# Fitting a minibinder to a helix and an acidic loop on a bacterial dUTPase

This site asks a binder to handle hydrophobic and polar chemistry side by side. A short helix exposes a leucine, a loop sets a proline among acidic side chains, and backbone groups along the way need hydrogen bonds if they are shielded from water. The target is deoxyuridine 5'-triphosphate nucleotidohydrolase from Corynebacterium jeikeium, and the binder is a helical miniprotein of 88 residues.

Target sequence: MTLKRNGNDAPLRIVRLDKELPLPRRAHPTDAGIDLYTAQDVTIAPGCRELVGTGIAIALPVGTVGLVHPRSGLALKKGLSIVNAPGTIDADYRGEIKVCLINLDPEEPIELARGERIAQLLVQEVSLCDVEEVNSVEELGVTVRGESGYGSTGV

Starting binder: SMEEVEGVRGQLKRFERRFNKVVNAFKEGKISRKELRRRLKHLRALAERFRQVVIDVVMAENTEDWRQILAGISAVLRAISAALEKYS

Co-folded model of the target and the binder:
Amino acid sequence: MTLKRNGNDAPLRIVRLDKELPLPRRAHPTDAGIDLYTAQDVTIAPGCRELVGTGIAIALPVGTVGLVHPRSGLALKKGLSIVNAPGTIDADYRGEIKVCLINLDPEEPIELARGERIAQLLVQEVSLCDVEEVNSVEELGVTVRGESGYGSTGV
Amino acid sequence: SMEEVEGVRGQLKRFERRFNKVVNAFKEGKISRKELRRRLKHLRALAERFRQVVIDVVMAENTEDWRQILAGISAVLRAISAALEKYS
């Protein structure tokens, strides 16, 4: 269900590779992130990491990126985070979204049941500009900050 | 929330306990200096990430409780770094 229109109004297309899991959705229509669930029961030993599947694959509109963010409540309550946060999903990636979870607690394990929320997916517009090398800082242009040496020209 | 603050205080105490346990294991001859350094570097990496979680909370909700927790994990990181220098 799309509540906001912009230059990329196409819906996020999702396939459940694991049809027994709930379809990811925003808990509230204005939430930035779509909940992601672990496809498996997992125990993450203290200070360790585990790669888990989410049971979904997606098709992002061209010119957008998927960002996999931790959920702050889980970080505070359980020490659960993501090794590479935010995780980047390119628009043409069609594989299962996987999340490398890390347990930041040095002594307590984290136990997650299949179907528990583990992360959130944000979809954002992204510039796909070409990369152009220039040969000097001056070619990047002059700014007020770059001219901090007043009096060099007498103007 | 206060429940979140108390939970995170528990995590901080576990960092302190783990640091002491690792250093004591070395002093008692139970682990080598190389293993001590490996464990301290791992603990430091976890603590750095944990500190960033707390920083993000302080930026959103700058309370005395969260600032005290941030100071505590920062002190743990300083202790770990000092130990790594001492046992280099």

All structures here, and all gains, losses and ties, are computed rather than measured. Each variant is built on the best design so far, the incumbent, and compared with it.

## The acidic loop and the helical patch

The predicted effect on affinity of tyrosine in place of the binder's Arg14 is strongly detrimental. The arginine, on helix 1, lies along the target loop from Asp105 to Glu108 and forms a salt bridge with Asp105. With tyrosine, no reliable bound arrangement emerges, so there are no new contacts to read. A neutral ring cannot replace the charge pairing, which is a plausible cause. The starting design remains the incumbent.

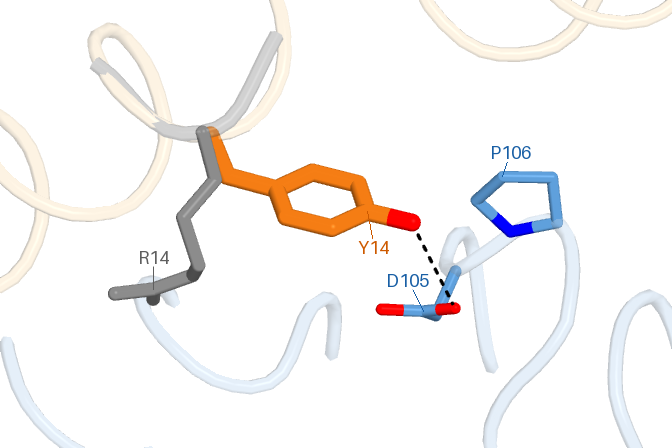
Tyrosine in place of Arg14 near target Asp105 and Pro106, with the old binder laid onto the new pose, the old side chain gray, the new one orange and target residues blue. Only one of the repeated predictions is pictured each time, with dashes for its possible hydrogen bonds; the discussion ignores those that don't recur across predictions.

Proline in place of the binder's Val53 is evaluated for binding, and the computed call is unfavorable. Valine rests against target Ala75, while proline touches both Ala75 and Leu76. Elsewhere, binder Arg49 trades its hold on target Val83 for a hydrogen bond to Ser81, and binder Arg14 stops packing against target Asp105. Proline lacks a backbone NH and probably distorts helix 2, outweighing the added contact. Valine stays.

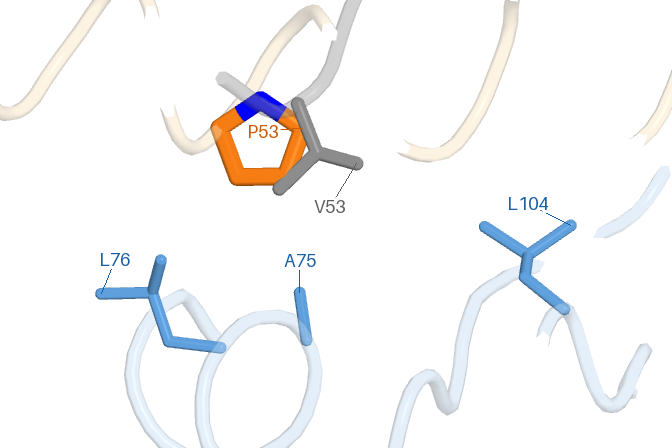
Proline in place of Val53, with target Ala75, Leu76 and Leu104.

In the predictions, histidine in place of the binder's Phe15 appears to boost binding. Both rings sit against target Pro106, but histidine also hydrogen-bonds to the backbone of target Leu104. Binder Leu46 now reaches Pro106 too, although binder Arg49 loses its packing on target Val83. The likely advantage is a ring that covers the proline while satisfying a neighboring polar group. His15 is carried forward.

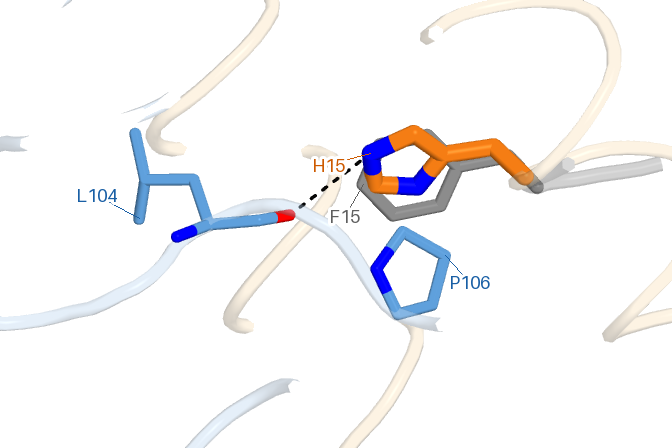
Histidine in place of Phe15, with target Leu104 and Pro106.

## Along helix 1

For threonine in place of the binder's Glu3, the expected effect on affinity is detrimental. Glutamate only grazes target Lys77, and threonine makes no lasting contact. Farther along, binder Lys21 loses a salt bridge with target Glu107, while binder Arg14 gains one with target Glu108. These mixed changes do not clearly explain the result, though weaker attraction to Lys77 or threonine's poorer helix propensity could contribute. Glu3 is retained.

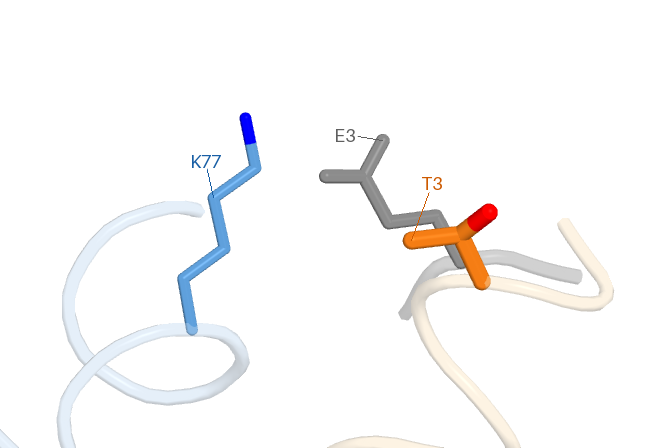
Threonine in place of Glu3, with target Lys77.

When leucine in place of the binder's Arg14 is assessed, the prediction is strongly unfavorable. The Asp105 salt bridge and the packing along the target loop give way to a complex that cannot be placed with confidence. Leucine suits helices well, so its failure alongside tyrosine suggests that this position needs arginine's charge or reach. The incumbent stands.

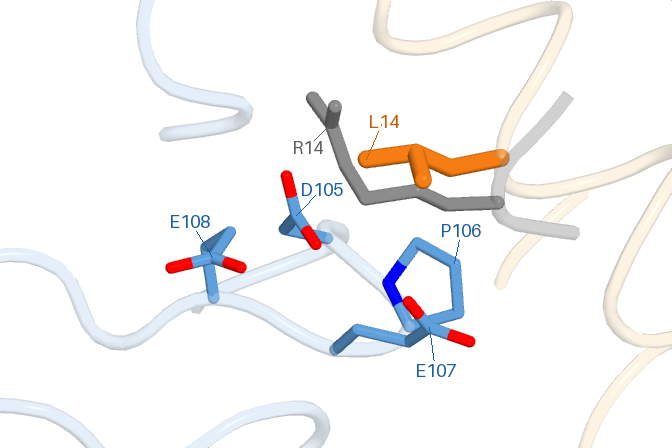
Leucine in place of Arg14, with target Asp105, Pro106, Glu107 and Glu108.

Histidine in place of the binder's Arg18 appears to strengthen modelled binding. Arginine contacts target Pro106, whereas histidine lies against both Pro106 and Glu107. Binder Arg14 gives up its own contact with that proline, and binder Arg49 settles back against target Val83. A compact ring may fit this turn of the loop better than a long, flexible cation, despite the nearby acids. His18 joins the incumbent.

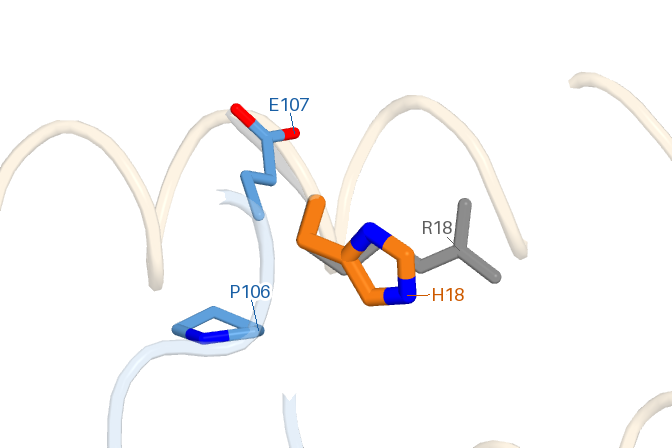
Histidine in place of Arg18, with target Pro106 and Glu107.

## Around the target's Leu76

The computed effect on affinity of leucine in place of the binder's Val54 is detrimental. Valine has no persistent target contact, and leucine merely brushes Leu76. Meanwhile, binder Glu4 shifts from target Leu76 toward Gly73 and Leu74, binder Gln11 loses its hydrogen bond to the Leu76 backbone, and binder Arg14 loses packing against target Asp105. The larger side chain may nudge helix 1 out of position. This variant is set aside.

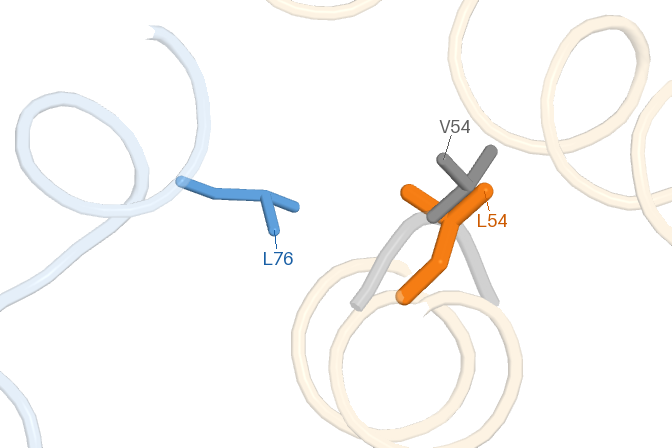
Leucine in place of Val54, with target Leu76.

Serine in place of the binder's Val8 is evaluated, and the predicted call is favorable. Valine simply packs against target Leu76. Serine hydrogen-bonds to that residue's backbone, and the two main chains also form a hydrogen bond. Binder Gln11 adds a bond to the backbone of target Ala75, while binder Glu4 and Val53 gain packing on target Lys77 and Leu76, respectively. A small polar residue seems to let the helices approach more closely, leaving its neighbors to cover the leucine side chain. Ser8 is kept.

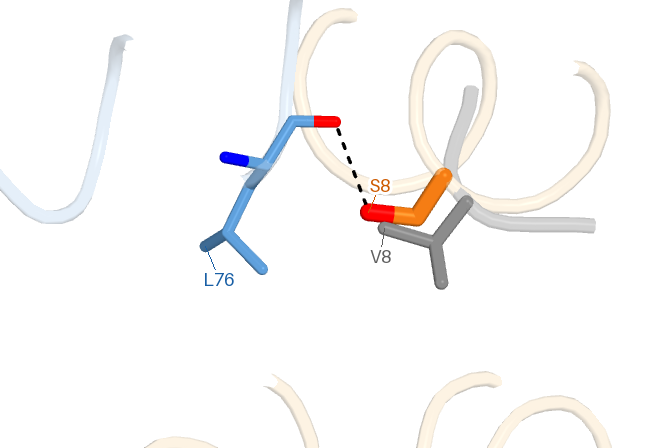
Serine in place of Val8, with target Leu76.

As modelled, glutamine in place of the binder's Glu4 appears neutral for binding. Either side chain lies against target Gly73, Leu76 and Lys77, which suggests that the negative charge contributes little here. Elsewhere, binder Arg49 gains contact with target Ile102 and loses its hydrogen bond to the Ile82 backbone. The incumbent keeps Glu4.

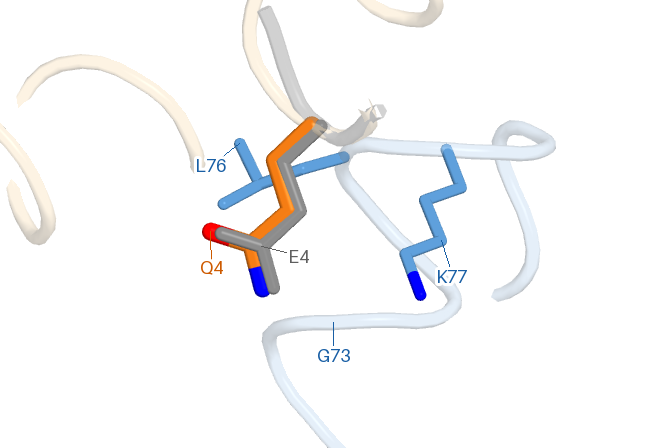
Glutamine in place of Glu4, with target Gly73, Leu76 and Lys77.

## The rim of the interface

No effect on affinity is expected from asparagine in place of the binder's His42. This helix 2 histidine touches target Gly47 and hydrogen-bonds to its backbone. Asparagine holds no stable contact, and binder Arg49 also lets go of target Val83. The contacts do not explain why these losses cost so little, but they may simply be dispensable. His42 stays.

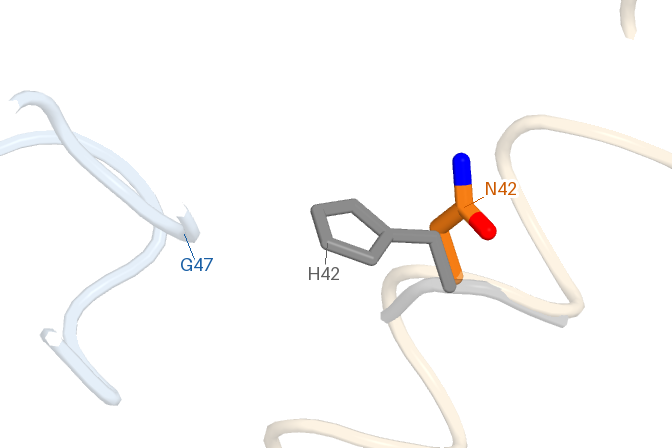
Asparagine in place of His42, with target Gly47.

Tryptophan in place of the binder's Glu4 is assessed for binding, and the computed verdict is neutral. The indole keeps the contacts with target Gly73, Leu76 and Lys77 and extends to Ser72, while binder Glu3 gains packing against Lys77. With an acid, an amide and a large aromatic faring alike, position 4 is probably exposed enough to accept bulk without profiting from it. The incumbent is unchanged.

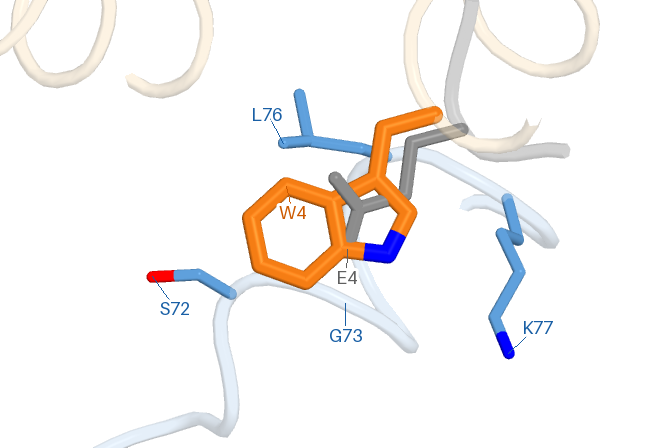
Tryptophan in place of Glu4, with target Ser72, Gly73, Leu76 and Lys77.

According to the predictions, asparagine in place of the binder's His18 appears to compromise binding slightly. In the incumbent, histidine packs against target Pro106 and Glu107 and hydrogen-bonds to Glu107 through both its side chain and its backbone. Asparagine preserves all but the backbone bond, and binder Arg14 regains contact with Pro106. Such close mimicry would fit the small penalty. His18 remains.

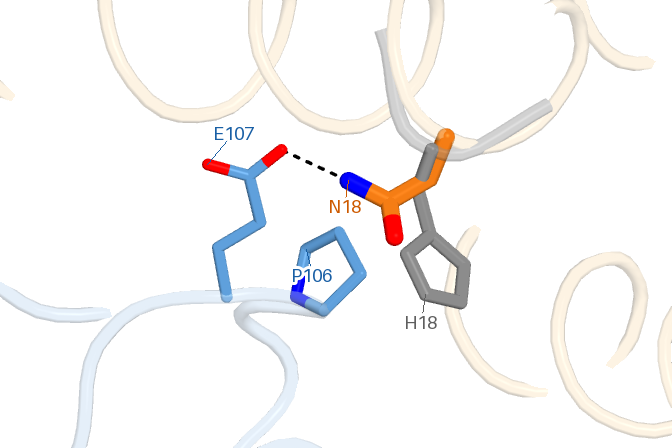
Asparagine in place of His18, with target Pro106 and Glu107.

## Helix 2 and its neighbors

The predicted effect on affinity of leucine in place of the binder's Arg14, together with tryptophan in place of its Val57, is strongly detrimental. In the incumbent, Arg14 pairs with target Asp105 and Val57 rests on target Leu76, but the variant has no trustworthy docking geometry. Leucine at position 14 already fared very badly alone, so it could account for the result, and the tryptophan cannot be judged separately. Neither is kept.

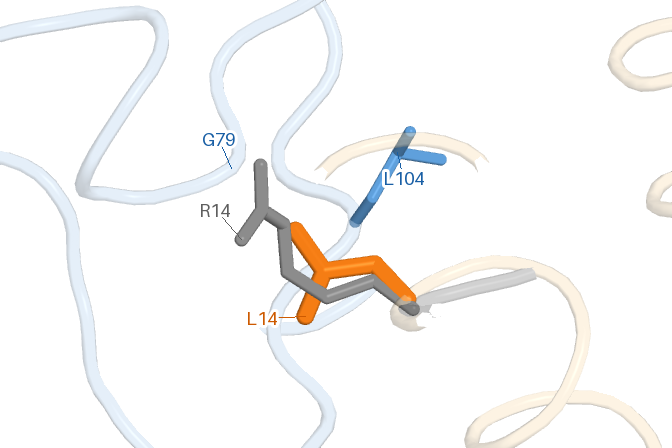
Leucine in place of Arg14, with the old binder laid onto the new pose and target Gly79 and Leu104 drawn.

Methionine in place of the binder's Arg49 and leucine in place of its Val54 are evaluated together, and the computed call is slightly favorable. Arginine hydrogen-bonds to the backbones of target Ile82 and Val83 and packs against Val83 and Leu104. Methionine gives up those bonds and lies against Ile102 and Leu104, a hydrophobic surface that should suit a flexible, uncharged side chain. Leu54 again just skims target Leu76, where valine had no steady contact. Its poor showing alone hints that methionine helps, but that comparison predates Ser8 and methionine is never tested alone, so the credit belongs to the pair. Both are carried forward.

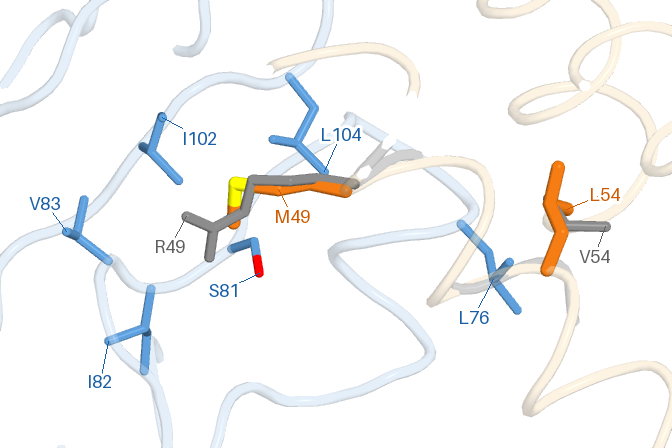
Methionine in place of Arg49 and leucine in place of Val54, with target Leu76, Ser81, Ile82, Val83, Ile102 and Leu104.

## What the target wants from a binder

This last variant is the best overall, combining Ser8, His15, His18, Met49 and Leu54. Its interface is modelled with confidence, and its predicted binding is far better than that of the starting design.

Final binder: SMEEVEGSRGQLKRHERHFNKVVNAFKEGKISRKELRRRLKHLRALAEMFRQVLIDVVMAENTEDWRQILAGISAVLRAISAALEKYS

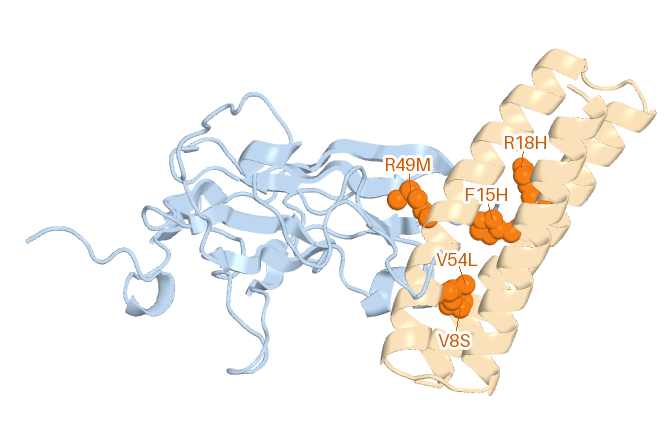
The whole final complex, with the target pale blue, the binder pale orange and the side chains that differ from the start as orange spheres.

At the target's acidic loop, the predictions favor arginine at binder position 14 to pair with Asp105. They also favor compact polar rings at positions 15 and 18, which cover target Pro106 and hydrogen-bond to the Leu104 backbone and to Glu107. Binder Arg17 and Lys21 add salt bridges to Glu107, though neither is varied.

At the target's helix, they favor a small hydrogen-bonding residue at position 8, working with binder Gln11 to engage the backbone while binder Val53, Val57 and Trp66 surround Leu76. Glutamate is preferred to threonine at position 3 and ends up paired with target Lys77. Over target Ile102 and Leu104, methionine at position 49 is modestly favored in company with Leu54. Positions 4 and 42 tolerate the alternatives tried.

The predictions argue against an uncharged hydrophobic or aromatic residue at position 14, proline within helix 2, and leucine at position 54 as a lone substitution. They also give no reason to add bulk at the rim merely to touch more of the target.